# Mutations at a nanobody interface with DNA polymerase III subunit psi

The target is the psi subunit of DNA polymerase III from Photodesmus, or possibly one domain of it. The site spans helices, short strands and loops, and mixes nonpolar side chains with charged and polar ones.

Target sequence: MQKQKTLLQDTSSYLKEMGISHWLLIHPEKLTGYKPTKITLRNSCKLLLVSTSCPALEEAKLFERVLKSIQLNLSQARHLIPEYLNYLAKHQLEWIWFADTKMIKGIAEKSLSSPSLSKLNNNRGERRALWKQICHFKNL

The binder is a nanobody of 116 residues.

Starting sequence: QVQLVESGGGLVRTGGSLRLSCAASGSLFGIPGMKWYRQAPGLQREWIATIIEGYPPLYASSVEGRFTGSRENEETVYLYLNNLEPEDTAVYYCEVYNPFYKKSYWGQGTQVTVSS

A model of the two together, with the target as the first chain:
């Protein structure tokens, strides 16, 4: 009984099946008229990763290692694309990490800058440079 | 990594109202968003609402105007079901997609039964 009209009526289900729902979570600005009003982070969120995409797979492993080095776990971190920073409101961030994005001062006490997580995985020098930034703040 | 628990279902008469809740625990890394689905007996699971932090909720046309979603906090969302009809009888589920793990997490569901 699956008709084309039924399929079209369930467009959101097919978008979910094709991964559009998580694409919407990442790129809601691509939908006409769908804009955030404000973004409030949990009080337990201590680190914000700012990058064009959410880390996954090997990038996620690197990200978790960085969090461990500053005594944070994944539940204390969040990712936002750079465009969402304009909507950031209430937060308790201690760290903000700009990966392959322009650094913006004044959001958290400790700011890190690096290339993309993908590039970090393949470049010892860039990993070392990030580690030097981290060590600077740990040695205050 | 994420656990979801729905609650608030029950038996209600036609025209009645219910408030469903979905509570999440565990690693909620990424852009937190929760979706509501329902599945009536013998039918496929139907998306009905998406609730993303900082954004207005999105609704399926079948429930728009009658159902209202809201976010209480990062771990809890509500779905207010108003003007319920027998056709709304279903198990209601919440789901979250975590892009870090590339995985969807589902709750066990809460039964809503609308009687005449």
């Amino acid at each position: 009984m699956q008709k084309q009209k039924t399929l079209l009526q369930d467009t959101s289900s097919y978008l979910k099946e094709m991964g559009i729902s998580h694409w919407l979570l990442i790129h809601p600005e691509k939908l006409t008229g769908y804009k955030p009003t404000k973004i409030t982070l949990r009080n337990s969120c201590k680190l914000l990763l700012v990058s064009t995409s959410c880390p996954a797979l090997e990038e996620a492993k690197l990200f978790e290692r960085v969090l461990k080095s500053i005594q944070l776990n994944l539940s204390q971190a969040r990712h936002l694309i750079p465009e969402y920073l304009n909507y950031l409101a209430k937060h308790q961030l201690e760290w903000i990490w700009f990966a392959d994005t322009k650094m913006i001062k004044g959001i958290a006490e400790k700011s890190l800058s690096s290339p993309s997580l993908s590039k970090l995985n393949n470049n010892r020098g860039e990993r070392r440079a990030l580690w030097k930034q981290i060590c600077h703040f740990k040695n205050l | 990594q994420v656990q979801l628990v729905e609650s608030g279902g029950g038996l209600v008469r036609t025209g009645g109202s219910l408030r469903l809740s979905c509570a999440a625990s565990g690693s909620l890394f990424g852009i937190p968003g929760m979706k509501w689905y329902r599945q009536a007996p013998g039918l496929q699971r139907e998306w009905i609402a998406t609730i993303i932090e900082g954004y207005p909720p999105l609704y399926a046309s079948s429930v728009e105007g009658r159902f209202t979603g809201s976010r209480e906090n990062e771990e809890t969302v509500y779905l207010y079901l108003n003007n319920l009809e027998p056709e709304d009888t279903a198990v209601y589920y919440c789901e979250v997609y975590n892009p870090f793990y590339k995985k969807s997490y589902w709750g066990q569901g809460t039964q809503v039964t609308v009687s005449s």

Numbering is sequential along each chain and follows no antibody scheme. All structures and binding effects described here come from computation rather than measurement.

At the start, binder Phe29 in the CDR1 loop and Phe100 in CDR3 share a patch formed by target Cys54, Pro55, Phe63 and Leu74. CDR2 lies along target Leu25, Tyr34 and Tyr84. Each variant is made from the working design, the best so far, and compared with it. Mutations always refer to the binder.

## Gly33 to Asp and Glu53 to Asp

With Gly33 to Asp and Glu53 to Asp, predicted affinity is sharply down. In the working design, Gly33 grazes target Leu25 and Glu53 forms a salt bridge with target Arg78. The variant has no reliable pose, but a carboxylate beside a leucine is a plausible cost. Neither mutation is kept.

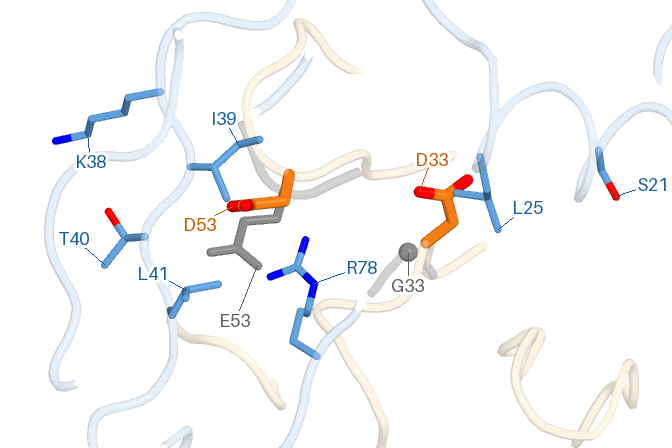
Glu53 to Asp and Gly33 to Asp are overlaid on the earlier pose near target Leu25 and Arg78, with old side chains gray, new ones orange and target residues blue. In every panel, a dashed line is a polar contact in that particular model; only those that persist from model to model count as bonds in the text.

## Phe29 to Met, Gly30 to Thr and Phe100 to Val

The Phe29 to Met, Gly30 to Thr and Phe100 to Val variant is predicted to lose affinity and is dropped. Gly30 has no stable partner, whereas both phenylalanines rest against target Phe63 and Leu74. The new pose is uncertain, though a flexible methionine and a small valine may cover this patch less well.

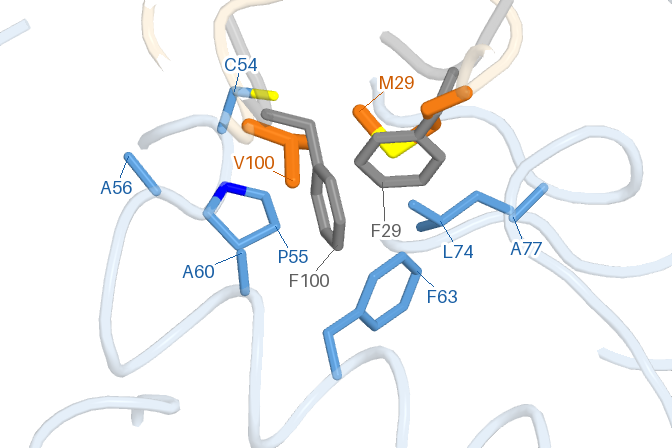
Phe29 to Met and Phe100 to Val are shown with target Pro55, Phe63 and Leu74.

## Phe29 to Tyr, Gly33 to Pro and Leu58 to Ile

The Phe29 to Tyr, Gly33 to Pro and Leu58 to Ile variant is expected to lose much of its affinity for the target. Leu58 originally touches target Leu24 and Tyr34, and the new contacts cannot be assigned. A hydroxyl may fit poorly in the pocket around binder position 29, or proline may distort CDR1. The working design stands.

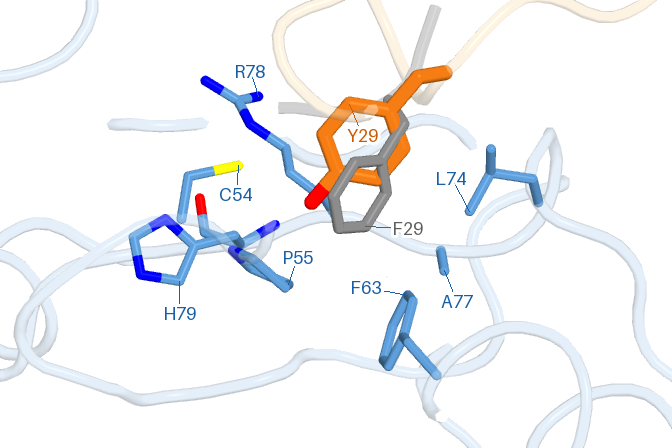
Phe29 to Tyr is shown among target Cys54, Phe63, Leu74 and His79.

## Phe29 to Tyr, Tyr55 to Leu and Tyr97 to Gly

On this prediction, Phe29 to Tyr, Tyr55 to Leu and Tyr97 to Gly would make binding far weaker, so none is kept. Leucine cannot reproduce the hydrogen bond from Tyr55 to target Tyr84, and glycine lacks the ring that meets target His22. Without a dependable pose, these remain possible causes only.

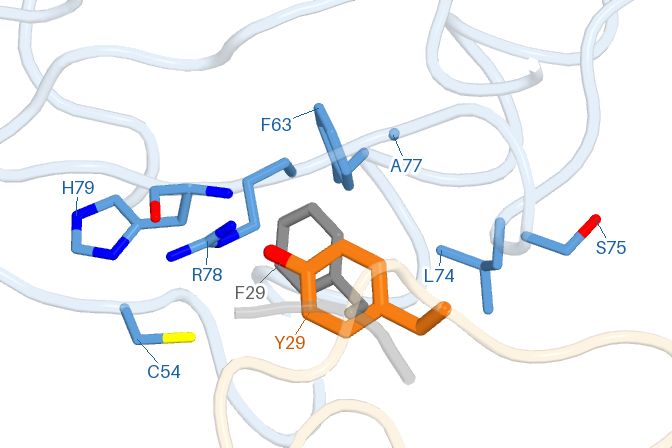
Phe29 to Tyr is shown beside target Phe63, Ala77 and Arg78.

## Gly30 to Ala, Gly33 to Tyr and Tyr97 to Gly

For Gly30 to Ala, Gly33 to Tyr and Tyr97 to Gly, computed affinity falls steeply, and the working design is unchanged. The variant cannot be placed with confidence. Replacing both glycines may crowd or stiffen CDR1, while the ring against target His22 is again removed.

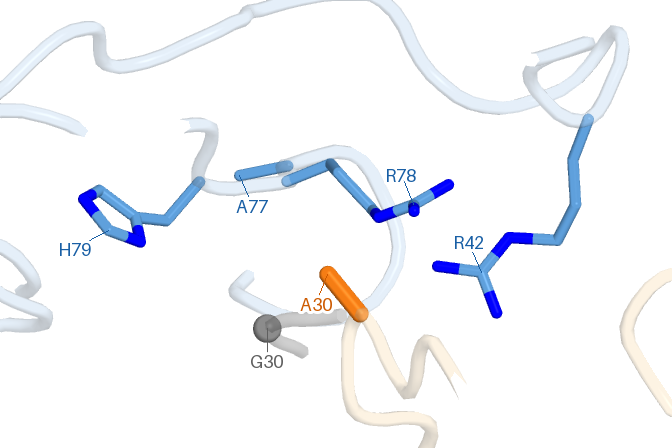
Gly30 to Ala is overlaid on the earlier pose near target Ala77, Arg78 and His79.

## Ile52 to Pro, Tyr55 to Leu and Phe100 to Tyr

The Ile52 to Pro, Tyr55 to Leu and Phe100 to Tyr variant loses modelled affinity and is set aside. The original residues contact target Leu25, Tyr84 and Phe63, respectively, among others. The lost ring at position 55 or the added hydroxyl at 100 could be responsible, but the pose is too uncertain to tell.

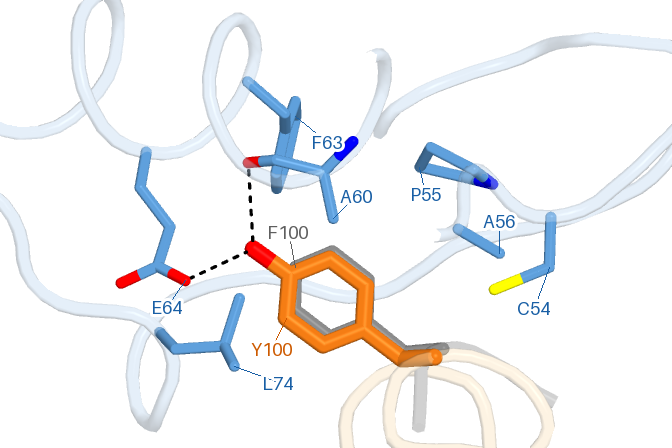
Phe100 to Tyr is shown with target Ala60, Phe63 and Glu64.

## Ile52 to Pro, Gly54 to Tyr and Pro99 to Arg

The Ile52 to Pro, Gly54 to Tyr and Pro99 to Arg variant is expected to gain affinity for the target and becomes the working design. Gly54 offers only a backbone hydrogen bond to target Thr37, whereas Tyr54 lies against target Ile39, Leu80 and Tyr84 and hydrogen bonds to target Arg78. Arg99 keeps the contact with target Cys54 and adds target Ile26, while Pro52 stays on target Leu25.

The pose shifts, and binder Tyr55 and Pro56 give up some contacts. The newly covered nonpolar surface probably outweighs these losses, although no mutation can be credited alone.

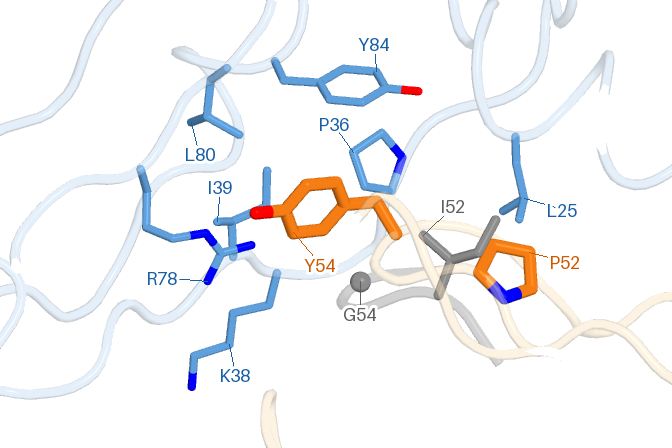
Gly54 to Tyr and Ile52 to Pro are shown with target Leu25, Ile39, Leu80 and Tyr84.

## Gly30 to Ser and Phe100 to Val

On this prediction, Gly30 to Ser and Phe100 to Val would weaken binding, and both are discarded. Position 30 only brushes target Cys54 in either form. Phe100 reaches target Pro55, Ala60, Phe63, Glu64 and Leu74, of which valine retains only Ala60. Valine appears too short to span the patch.

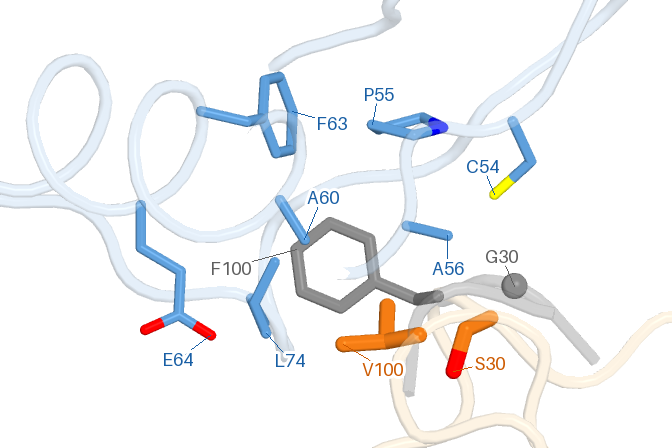
Phe100 to Val and Gly30 to Ser are shown with target Cys54, Ala60 and Phe63.

## Pro32 to Asp, Gly33 to Val and Tyr97 to Glu

With Pro32 to Asp, Gly33 to Val and Tyr97 to Glu, predicted affinity is down, so the working design stands. In a shifted pose, position 32 leaves target Leu25 and position 97 leaves target His22 and Ile26, while Val33 adds no firm contact. Carboxylates seem poor substitutes for rings on this largely nonpolar helix face.

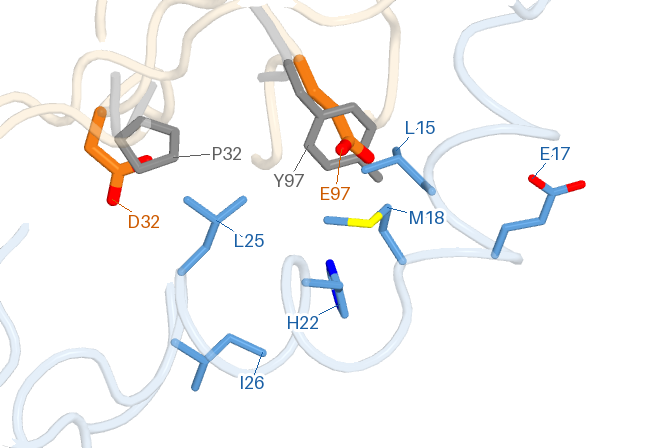
Tyr97 to Glu and Pro32 to Asp are shown near target His22, Leu25 and Ile26.

## Pro32 to Thr and Glu53 to Asn

The Pro32 to Thr and Glu53 to Asn variant gains predicted affinity, and both mutations are carried forward. Thr32 preserves the contact with target Leu25 and adds a hydrogen bond to its backbone, which proline cannot donate. Asn53 gives up the salt bridge to target Arg78, which now bonds to the backbone of binder Leu28 and Ile31. These bonds may more than repay that loss and the loss of the salt bridge from binder Glu74 to target Arg42.

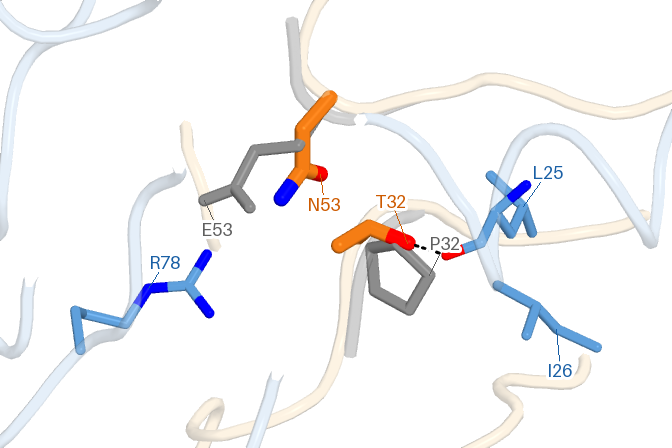
Pro32 to Thr and Glu53 to Asn are shown with target Leu25, Ile26 and Arg78.

## Gly26 to Asn and Thr50 to Lys

The Gly26 to Asn and Thr50 to Lys variant is expected to lose affinity for the target and is not kept. Position 26 loses its backbone hydrogen bond to target Arg42, and position 50 its hydrogen bond to target Ser21. Lys50 instead bonds to the backbone of target Leu25, while binder Thr32 loses its hold there. The long lysine may simply displace a useful neighbor.

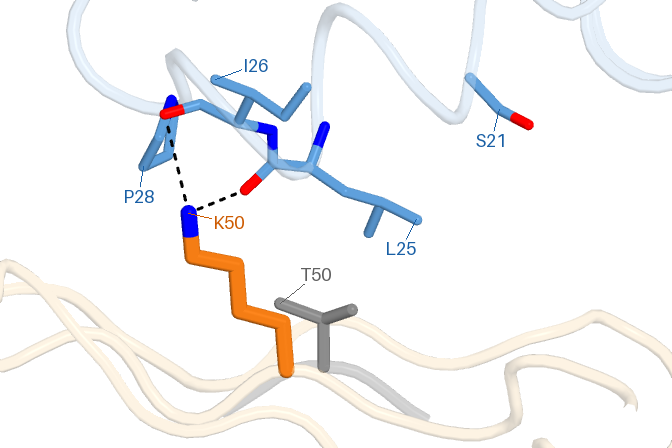
Thr50 to Lys is shown beside target Ser21 and Leu25.

## Tyr55 to Gly and Lys103 to Arg

On this prediction, Tyr55 to Gly and Lys103 to Arg would leave binding about the same, so the working design is retained. Tyr55 touches target Tyr34 and Tyr84 and hydrogen bonds to target Pro28 and Tyr84, whereas Gly55 makes only a backbone bond to target Tyr34. Position 103 has no lasting contact either way. A new bond from binder Ser61 to target Glu17 may compensate, or the ring may contribute less than its contacts suggest.

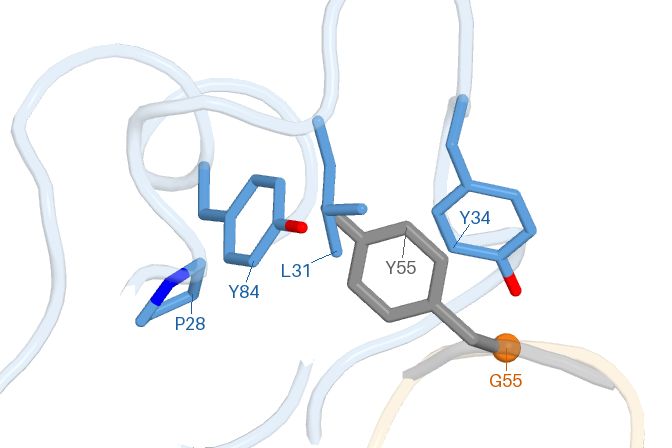
Tyr55 to Gly is shown with target Pro28, Tyr34 and Tyr84.

## Tyr55 to Gly, Leu58 to Ile and Asn98 to Asp

With Tyr55 to Gly, Leu58 to Ile and Asn98 to Asp, computed affinity is up, and all three enter the working design. Local contacts do not explain this: Gly55 loses the tyrosine's partners, Ile58 keeps target Ser21 but leaves target Leu24, and position 98 remains unengaged. Elsewhere, binder Phe29 gains contact with target Leu49 and backbone hydrogen bonds to target Arg78 and His79, suggesting an indirect improvement in how CDR1 sits.

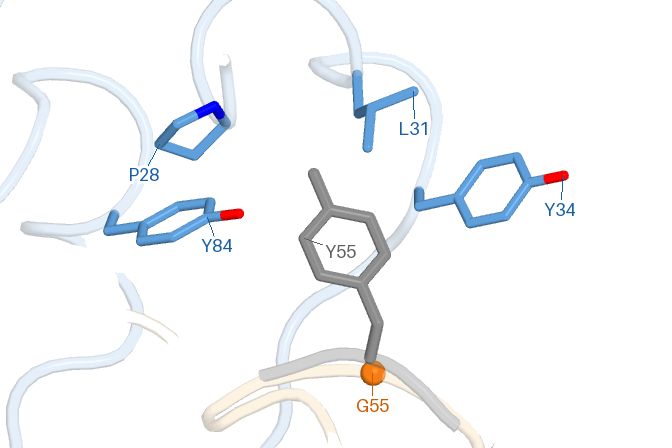
Tyr55 to Gly is shown near target Pro28, Leu31, Tyr34 and Tyr84.

## Phe29 to Tyr and Tyr101 to Asp

The Phe29 to Tyr and Tyr101 to Asp variant suffers a large predicted loss of affinity and is dropped. Tyr29 keeps most of the phenylalanine's contacts and hydrogen bonds to the backbone of target Pro55, but binder Phe100 loses target Pro55 and Phe63. Asp101 also gives up the tyrosine's contact with target Leu74. Either the hydroxyl or the new charge could disturb this aromatic cluster.

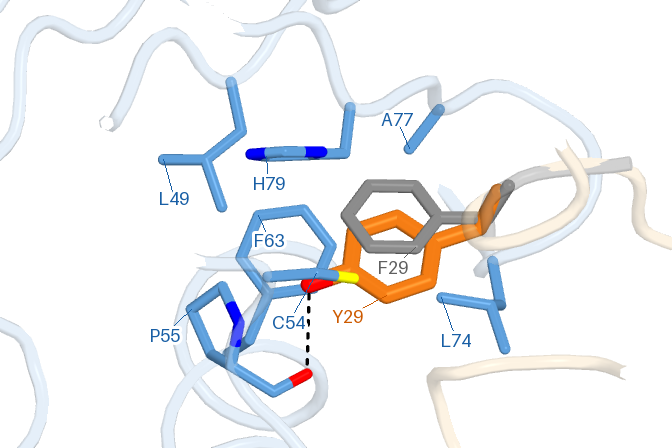
Phe29 to Tyr is shown among target Leu49, Pro55, Phe63 and His79.

## Tyr97 to Lys and Phe100 to Met

The Tyr97 to Lys and Phe100 to Met variant is expected to lose affinity for the target, leaving the working design in place. Met100 retains most of the ring's partners, but Lys97 loses target His22 and Ile26. CDR1 also loses backbone bonds to target Arg42 and Arg78. New contacts from binder Glu74 and Tyr101 apparently do not make up the difference.

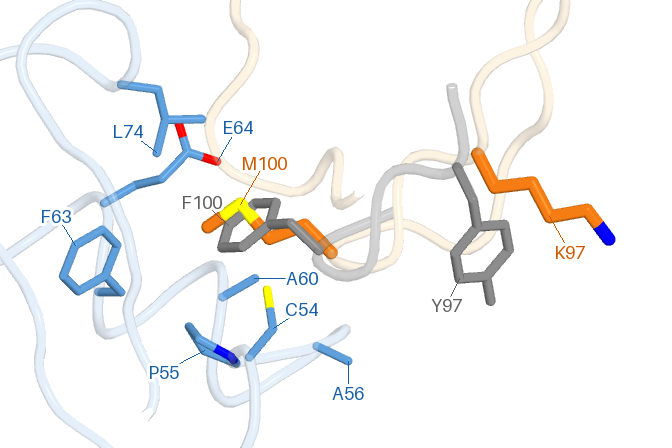
Phe100 to Met and Tyr97 to Lys are shown with target Pro55, Ala60, Phe63 and Leu74.

## Ser27 to Phe, Phe29 to Leu and Gly33 to Ile

On this prediction, Ser27 to Phe, Phe29 to Leu and Gly33 to Ile would make binding much weaker, and none is kept. Leu29 retains only target Phe63, Ala77 and Arg78, without the backbone bonds. Phe27 loses target Ser75, and Ile33 finds no stable partner. The pose shifts and other CDR1 bonds disappear, consistent with an underfilled pocket or a crowded loop.

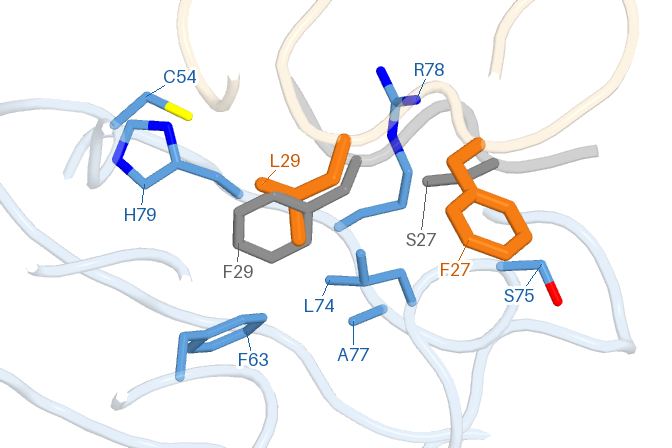
Phe29 to Leu and Ser27 to Phe are shown with target Phe63, Leu74, Ser75 and Arg78.

## The final design

The best design carries Pro32 to Thr, Ile52 to Pro, Glu53 to Asn, Gly54 to Tyr, Tyr55 to Gly, Leu58 to Ile, Asn98 to Asp and Pro99 to Arg. It is predicted to bind far better than the starting design, with a confidently modelled interface.

Final sequence: QVQLVESGGGLVRTGGSLRLSCAASGSLFGITGMKWYRQAPGLQREWIATIPNYGPPIYASSVEGRFTGSRENEETVYLYLNNLEPEDTAVYYCEVYDRFYKKSYWGQGTQVTVSS

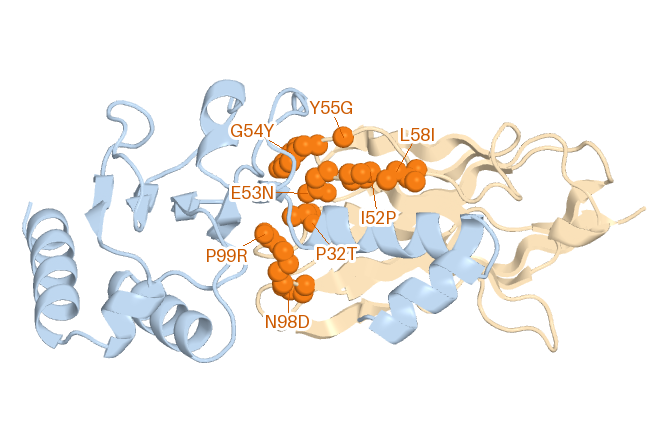
The final complex is shown with the target pale blue, the binder pale orange and side chains that differ from the start as orange spheres.

## What the target wants from a binder

The predictions favor phenylalanines at binder positions 29 and 100 on the nonpolar patch around target Phe63 and Leu74, and a tyrosine at 97 against target His22 and Ile26. Every variant replacing one of these fares worse, although always alongside other mutations.

Around this core, the favored design places an aromatic ring at binder position 54 against target Ile39, Leu80 and Tyr84, and a long arginine at 99 reaching target Ile26 and Cys54. Threonines at binder positions 32 and 50 combine close contact with hydrogen bonds to target Leu25 and Ser21, and the CDR1 backbone bonds to target Arg42, Arg78 and His79. A ring at binder position 55 and a charge at 53 appear dispensable.

The predictions argue against smaller or hydroxyl-bearing replacements for binder Phe29 and Phe100, charges at binder positions 32, 50, 97 and 101, and side chains added to the CDR1 glycines, particularly Gly33.